# Designing a minibinder for a GCN5-related N-acetyltransferase

The target is a GCN5-related N-acetyltransferase from Terriglobus saanensis.

Target sequence: MIRRAVLGDIEAMRELATEAKEAPHWLEADYRALVEVGVSGVAEIEGVLAGFICGRVLLPGLEAELESIVVAKKYRRQGVGKALSDWLLHAIAAKEVRLEVRESNAAARSMYRAMGFEDVGLRRGYYSQPVEDAILMLRTDVSR

Starting binder: SLADLNAEELRERYPDAVSVPLSAADEYLARLLADRDVEVFAVDLRGSGRYNYYAYVVDGKVYLRRIRQ

Folding the sequences together gives this model.
């Protein structure tokens, strides 16, 4: 079941992110911001948090940003990622959704392309530790 | 909640917040919001002693963007 994240979910979300190599190294305050101001959802299976997705509205109805999607290893390839993505895209109802991803992160880029994102740009030296370029990706909602 | 603050309330909750020009925070949003009444603040949401988010106040709602780098 996909539901909106609440502050009580933050500890479990952070634990999942620790287990995922590709997850951002966010502090508790960052998660609080995404839950309190952003649009964040969790996938719960039999009382266990199977994954989460975090987004941020930049311009209501027009622009949003996907910040992170994490699926627990045990629950991968069971449709959790797609369910989280569909939930987020419906919940923010933005015409355009953007993200940044490390150029070397082929797995994440492949997943985002499957979600309908396309490469639209590059920001040189965007990431640190190590320094790396970011690929900018965009998904446009063409619904009527 | 933080999402429902106006500019005055945001400054009360984050007294170290500073006003910044919209164009300095994000040139793209500055073009999209050029005809809107928008106040932007740099805020320290992490309690780190440094600014780590831009808070955009638009029509009594707060939107956040993490400061790059």
């Amino acid at each position: 079941m996909i539901r909106r994240a609440v502050l009580g979910d933050i500890e479990a979300m952070r634990e999942l992110a620790t287990e995922a190599k590709e997850a951002p190294h966010w502090l508790e305050a960052d998660y609080r911001a995404l839950v309190e101001v952003g649009v964040s959802g969790v996938a719960e299976i039999e009382g266990v948090l199977a994954g989460f997705i975090c987004g941020r509205v930049l311009l209501p109805g027009l622009e949003a940003e996907l910040e992170s999607i994490v699926v627990a290893k045990k629950y991968r390839r069971q449709g959790v990622g797609k369910a989280l993505s569909d939930w987020l895209l419906h919940a923010i109802a933005a015409k355009e959704v953007r993200l940044e991803v490390r150029e070397s992160n082929a797995a994440a880029r492949s997943m985002y392309r499957a979600m309908g994102f396309e490469d639209v740009g590059l920001r040189r030296g965007y990431y640190s530790q190590p320094v790396e370029d970011a690929i900018l990706m965009l998904r446009t909602d063409v619904s009527r | 909640s933080l999402a429902d603050l106006n500019a005055e309330e945001l400054r009360e909750r984050y007294p170290d917040a500073v006003s910044v020009p919209l164009s300095a925070a994000d040139e793209y949003l500055a073009r999209l919001l050029a005809d809107r009444d928008v106040e932007v603040f740099a805020v320290d949401l992490r309690g780190s002693g440094r600014y780590n988010y831009y808070a955009y106040v638009v029509d009594g709602k707060v939107y956040l963007r993490r400061i790059r780098q």

Every structure and binding effect described here is a computational prediction, not a measurement.

## The binder's N-terminus and the loop around Arg46

Problem 1. Is it true that A3Y+Y53F would leave predicted binding unaffected?

Solution. No, predicted binding drops. Binder position 3, in a loop, gains a ring, and position 53, in the second strand, loses a hydroxyl. Neither the start nor the variant can be placed reliably on the target, so no contact explains the drop. The start remains the working design.

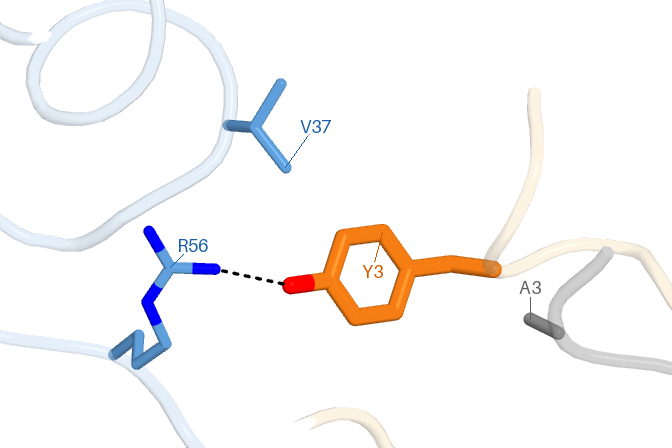
A3Y near target Val37 and Arg56, with the old binder overlaid on the new pose; old side chains are gray, new ones orange and target residues blue. These views use one predicted model apiece and draw its polar contacts as dashes; the text counts only contacts that most of the models share.

Problem 2. Would the L2F+R46M variant be expected to lose grip on the target?

Solution. Yes, its modelled grip loosens. The mutations make one binder loop residue aromatic and remove the charge from another, but the placement stays too uncertain to say which matters.

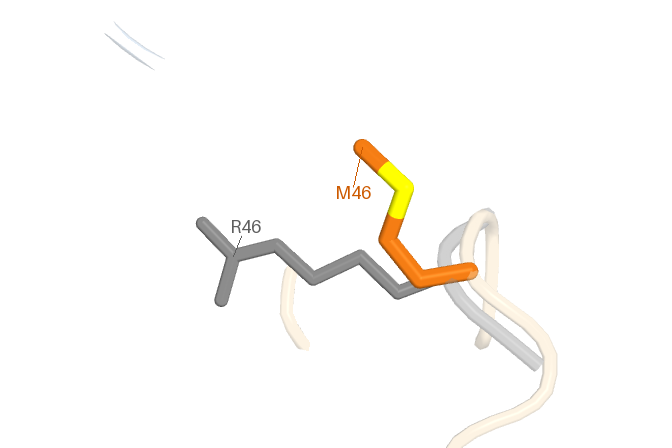
R46M, with the old binder overlaid on the new pose and no target residue near enough to show.

Problem 3. Is the L2T variant predicted to be the better binder?

Solution. No, it is predicted worse. Threonine is smaller and more polar than leucine, though without a dependable pose we cannot tie that to any contact.

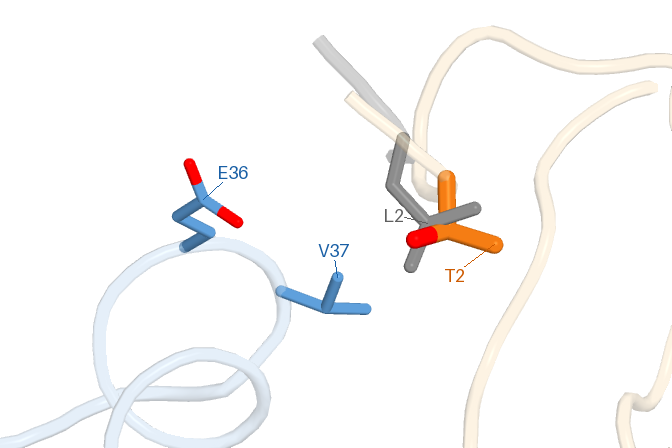
L2T beside target Glu36 and Val37.

Problem 4. Would R46A be a predicted gain or loss for binding?

Solution. A loss. Trimming the binder's long, positive Arg46 to a methyl group is enough to do harm, although the unsettled complex cannot show why.

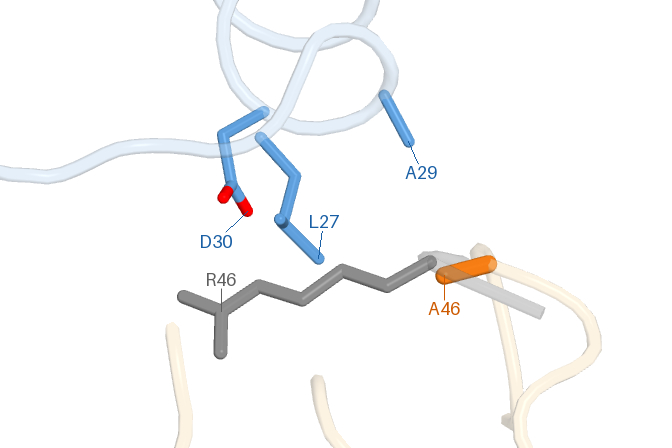
R46A with target Leu27, Ala29 and Asp30.

Problem 5. Suppose we can afford only variants with better predicted binding. Does Y28N+R46L qualify?

Solution. It doesn't; predicted binding goes down. The binder gives up a ring in its second helix and a charge in the loop. Its position on the target remains unresolved, and the start is still the working design.

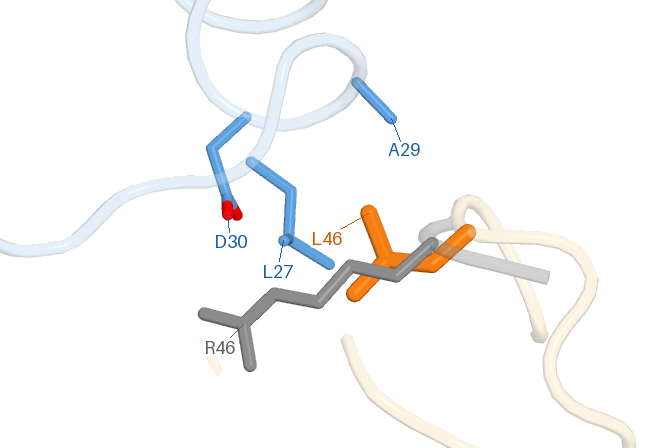
R46L with target Leu27, Ala29 and Asp30.

## The second helix and third strand

Problem 6. Is it true that L32R+V62L would make no difference to predicted binding?

Solution. No, predicted binding rises sharply, and a credible pose appears. Binder Arg32, in the second helix, lies against target Leu59 and Glu63 and forms salt bridges with target Glu63 and Glu96. Arginine suits such a spot, offering a hydrocarbon stem to the leucine and a positive tip to the acids. Binder Leu62, in the third strand, only grazes target Val37. Arg32 looks the likelier cause, but neither mutation is tested alone. Both enter the working design.

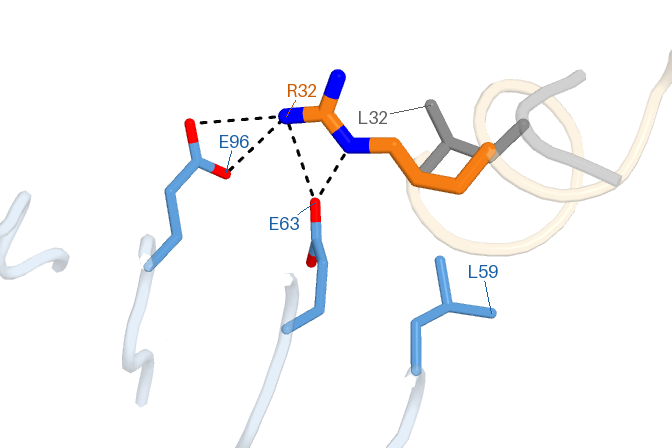
L32R among target Leu59, Glu63 and Glu96.

Problem 7. If we made L33T+Y63W, would its modelled grip weaken?

Solution. Yes, it loosens in the model. Binder Leu33 rests on target Leu59, which the shorter threonine hardly reaches. Tryptophan at binder position 63 keeps the tyrosine's contacts with target Val57 and Pro60. Elsewhere, binder Leu29 picks up target Leu59 and binder Tyr53 meets target Ala33, while binder Arg32 stops nestling against target Glu63. Poorer packing along the helix may contribute, but the larger ring could also be responsible.

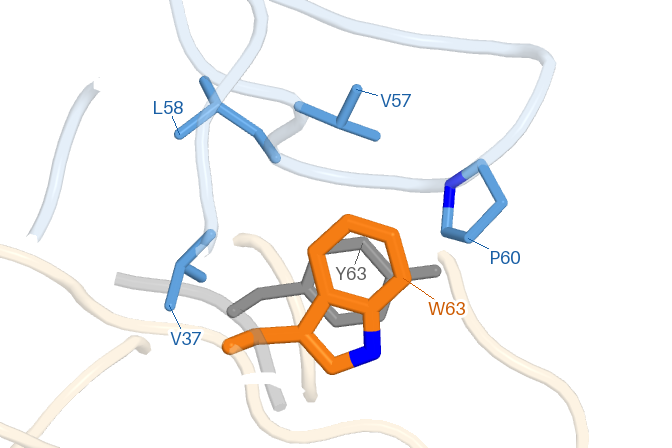
Y63W with target Val37, Val57, Leu58 and Pro60.

Problem 8. Does L64P+R68N give the better predicted binder?

Solution. No, it is predicted far worse, and the pose is no longer trustworthy. In the working design, binder Leu64 covers target Ala33 and Val37. Binder Arg68, in the terminal loop, pairs with target Glu65 and Glu100, though it also sits near the positive target Arg123. Proline shortens the hydrophobic side chain and may disturb the strand, while asparagine cannot form salt bridges. Either could account for the loss.

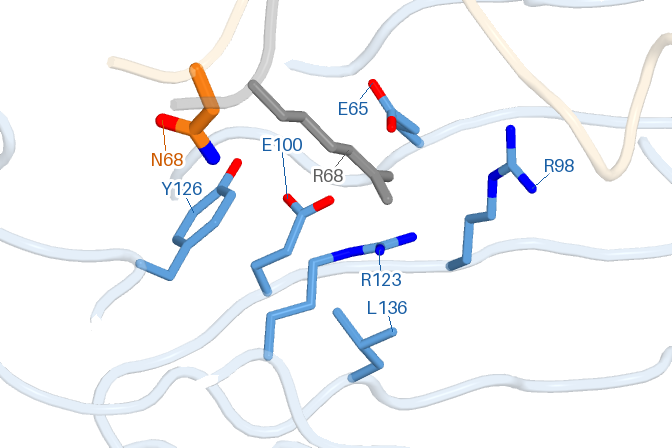
R68N overlaid on the earlier design's pose, with target Glu65, Arg98, Glu100, Arg123, Tyr126 and Leu136.

Problem 9. Would R66P be a gain or a loss for predicted binding?

Solution. A gain. Binder Arg66, in the third strand, leans on target Trp26, whereas proline settles against target Arg56. Binder Leu29 gains target Leu59, and binder Tyr53 gains target Ala33. In exchange, binder Tyr28 leaves target Arg98, binder Arg32 loses its packing against target Glu63, and binder Tyr56 loses a hydrogen bond to the backbone of target Leu58.

This mixed exchange does not clearly explain the gain. Proline may helpfully stiffen the strand's end, or remove a positive charge near target Arg56. R66P joins the working design.

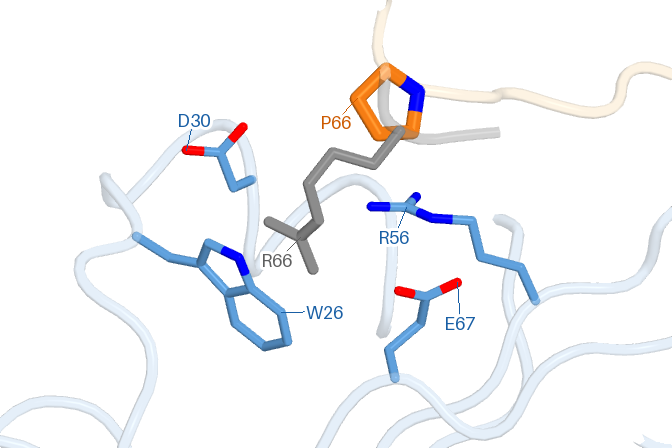
R66P with target Trp26, Asp30, Arg56 and Glu67.

## Around target Asp30 and Glu63

Problem 10. With a budget only for predicted improvements, does S1N+R46N make the cut?

Solution. It doesn't; predicted binding falls. Binder position 1 just brushes target Glu36 as either residue. Binder Arg46 lies along target Leu27 and Asp30 and forms a salt bridge with the aspartate, while asparagine keeps only the leucine contact. Losing that charge pair is a plausible cause, although other contacts shift too: binder Arg32 regains its bridge to target Glu96, and binder Arg65 comes off target Leu58.

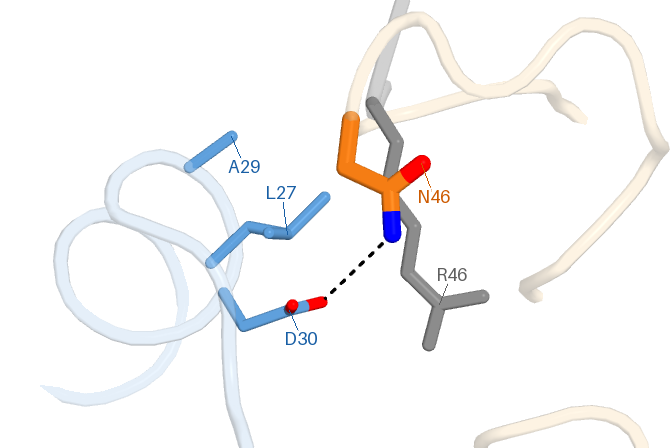
R46N with target Leu27, Ala29 and Asp30.

Problem 11. Is it true that S1Q+Y28D would leave modelled binding where it is?

Solution. No, it drops in the model. Glutamine at binder position 1 remains marginal to target Glu36. Binder Tyr28 both touches and hydrogen-bonds to target Glu63; aspartate does neither, and brings a negative charge close to that glutamate. Trading a hydrogen bond for repulsion is the likelier explanation.

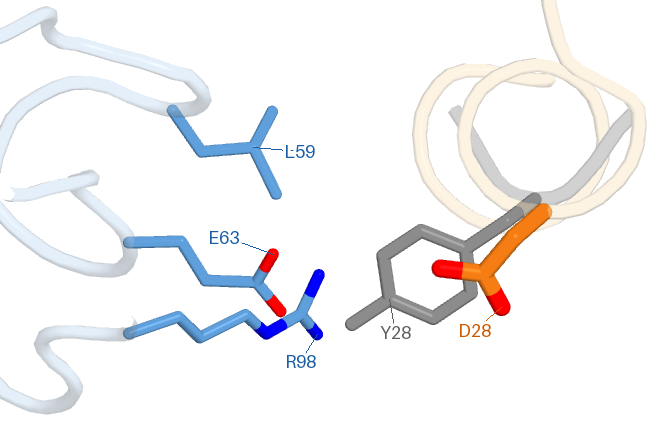
Y28D with target Leu59, Glu63 and Arg98.

Problem 12. Would V18R+R46D be expected to lose grip on the target?

Solution. Yes, its predicted grip loosens greatly. Binder position 18, in a loop, has no consistent contact before or after. Aspartate at binder position 46 forfeits the salt bridge to target Asp30 and only skims target Leu27 and Ala29. Binder Ala3 also loses target Val37. An acid seems poorly suited to the neighborhood of Asp30, though V18R might separately disturb the binder's fold.

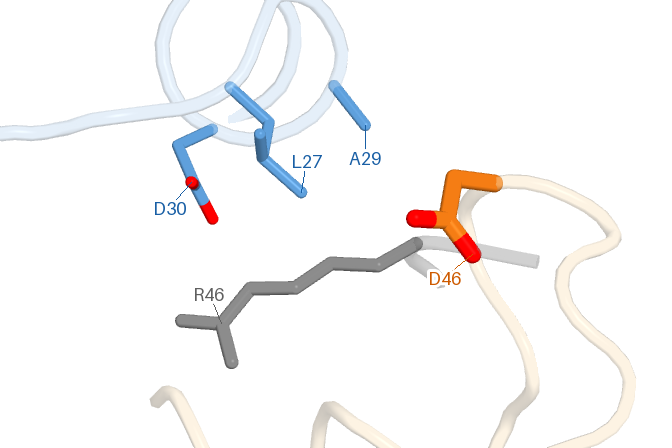
R46D with target Leu27, Ala29 and Asp30.

## Target Ala33, Val37 and the neighboring strand

Problem 13. Is L2W+R65T predicted to bind better than the working design?

Solution. No, it is predicted worse. Binder Leu2 contacts target Glu36, while tryptophan spreads over target Arg32, Ala33 and Val37, and binder Ala3 loses its hold on that valine. Binder Arg65 rests against target Leu58, but threonine only grazes target Arg56. Along the helix, binder Arg32 gains contacts with target Glu63 and Glu96 but approaches the positive target Arg98, and binder Tyr28 stops packing against target Glu63. The broader ring may simply displace useful neighbors, though its effect cannot be separated from shortening Arg65.

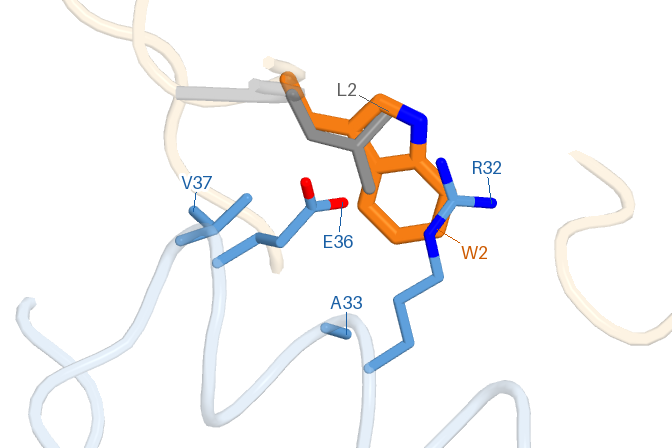
L2W with target Arg32, Ala33, Glu36 and Val37.

Problem 14. For predicted binding, would R46H+L64G be a gain or a loss?

Solution. A large loss, and the binder can no longer be placed with confidence. Histidine is shorter than arginine and mostly neutral, making it a poor partner for target Asp30. Glycine leaves no side chain to cover target Ala33 and Val37, and may loosen the binder's strand. With two contact sites altered at once, we cannot divide the blame.

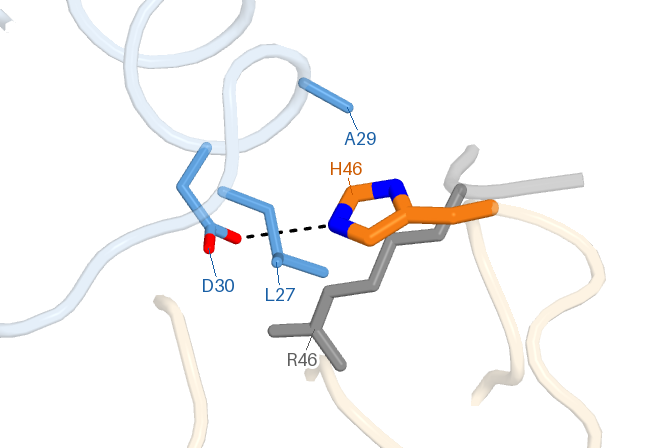
R46H with target Leu27, Ala29 and Asp30.

Problem 15. If only predicted improvements are worth making, does Y28V+L64F qualify?

Solution. It doesn't; predicted binding goes far down. Valine at binder position 28 loses the tyrosine's hydrogen bond and packing with target Glu63 and finds no lasting replacement. Binder Phe64 keeps target Val37 and makes a backbone hydrogen bond to target Arg56, but both it and binder Tyr53 lose target Ala33. Binder Arg32 regains contacts with target Glu63 and Glu96, without rescuing the variant. The result suggests that the tyrosine's reach, the leucine's shape, or both matter.

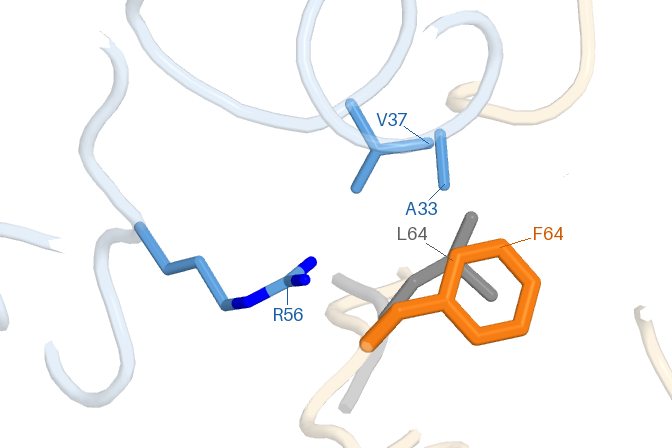
L64F with target Ala33, Val37 and Arg56.

Problem 16. Is it true that L22A+K61R would leave predicted binding unchanged?

Solution. No, predicted binding rises. Binder position 22, in a loop, stays clear of the target as either residue. In the third strand, binder Lys61 has no regular partner, and arginine only lightly touches target Glu36 and Val37.

More happens elsewhere. Binder Tyr28 meets target Leu58, binder Tyr56 recovers its hydrogen bond to that residue's backbone, and binder Val58 reaches target Pro60. Meanwhile binder Leu29 and Leu33 leave target Leu59, and binder Arg65 leaves target Leu58. The binder may be seated better, but the direct contacts explain little and neither mutation can claim the credit. Both are carried into the working design.

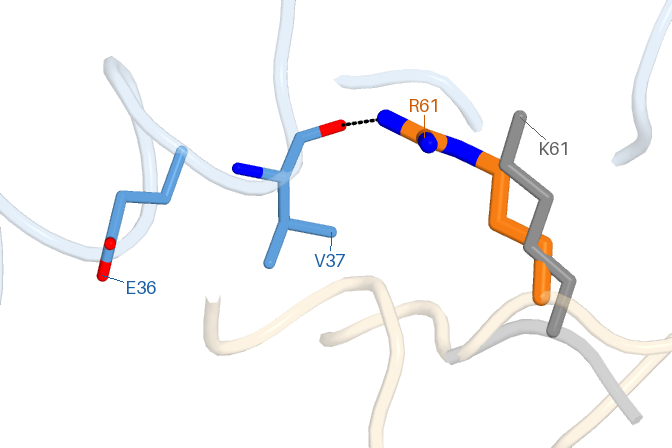
K61R beside target Glu36 and Val37.

Problem 17. Would the L2M+V58L variant lose grip in the model?

Solution. No, its predicted grip stays about the same. Methionine at binder position 2 preserves the leucine's contacts with target Glu36 and Val37, as a similarly sized hydrophobic residue might. In the binder's second strand, leucine trades the packing of Val58 against target Pro60 for glancing contacts with target Leu58, Leu59 and Pro60. The working design stays as it is.

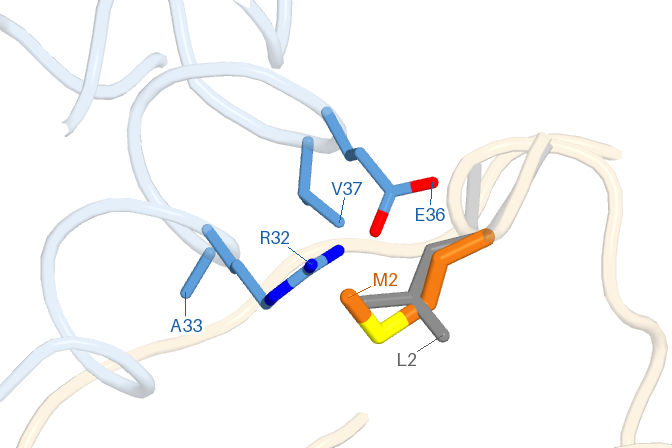
L2M with target Arg32, Ala33, Glu36 and Val37.

Problem 18. Is the A3L+Y63F variant predicted to be the better binder?

Solution. No, it is predicted far worse. Leucine at binder position 3 touches target Val37, as alanine does. Binder Phe63 keeps target Pro60 but loses target Val57. The contacts that binder Tyr28, Tyr56 and Val58 gained in round 16 disappear, while binder Leu29 returns to target Leu59. Extra bulk at position 3 or the missing hydroxyl at 63 may shift the binder, though Tyr63 shows no hydrogen bond to the target that would explain a role for its hydroxyl.

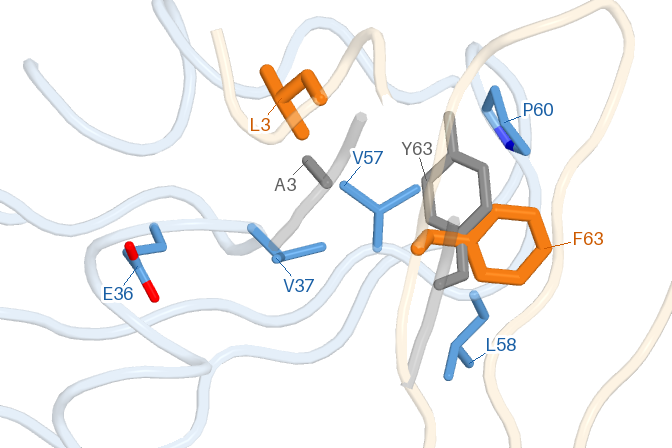
Y63F and A3L with target Glu36, Val37, Val57, Leu58 and Pro60.

## What the target asks of a binder

The best design comes from round 16 and carries L22A+L32R+K61R+V62L+R66P. It has a confidently modelled interface and is predicted to bind far better than the start.

Final binder: SLADLNAEELRERYPDAVSVPASAADEYLARRLADRDVEVFAVDLRGSGRYNYYAYVVDGRLYLRPIRQ

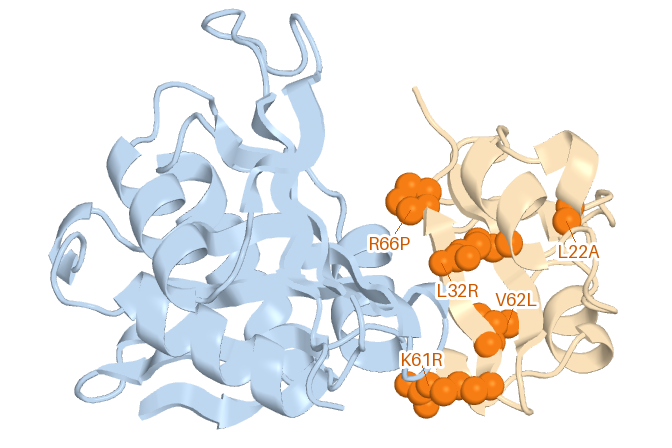
The final complex, with the target pale blue, the binder pale orange and side chains that differ from the start as orange spheres.

The predictions favor long positive side chains facing the target's acids: binder Arg32 at target Glu63, binder Arg46 at target Asp30, and binder Arg65 at target Glu65. Tyrosines supply hydrogen bonds, from binder Tyr28 to target Glu63, binder Tyr53 to target Asp30, and binder Tyr56 to the backbone of target Leu58.

For the hydrophobic surfaces, they favor a close fit over added bulk. Binder Leu64 covers target Ala33 and Val37, with binder Leu2 and Ala3 also meeting the valine; methionine appears tolerable at position 2. Binder Tyr63 spans target Val57 and Pro60, and binder Val58 shares that proline. Binder Pro66, against target Arg56, is the only mutation that improves the prediction by itself. Binder Arg68 remains near target Arg123, a possible repulsion never tested alone.

The predictions argue against acids at binder positions 28 and 46, and against large side chains at 3 or aromatic ones at 2. Every variant replacing binder Tyr28, Arg46, Tyr63 or Leu64 also fares worse. Most of those mutations come in pairs, so the evidence for any single position remains an inference.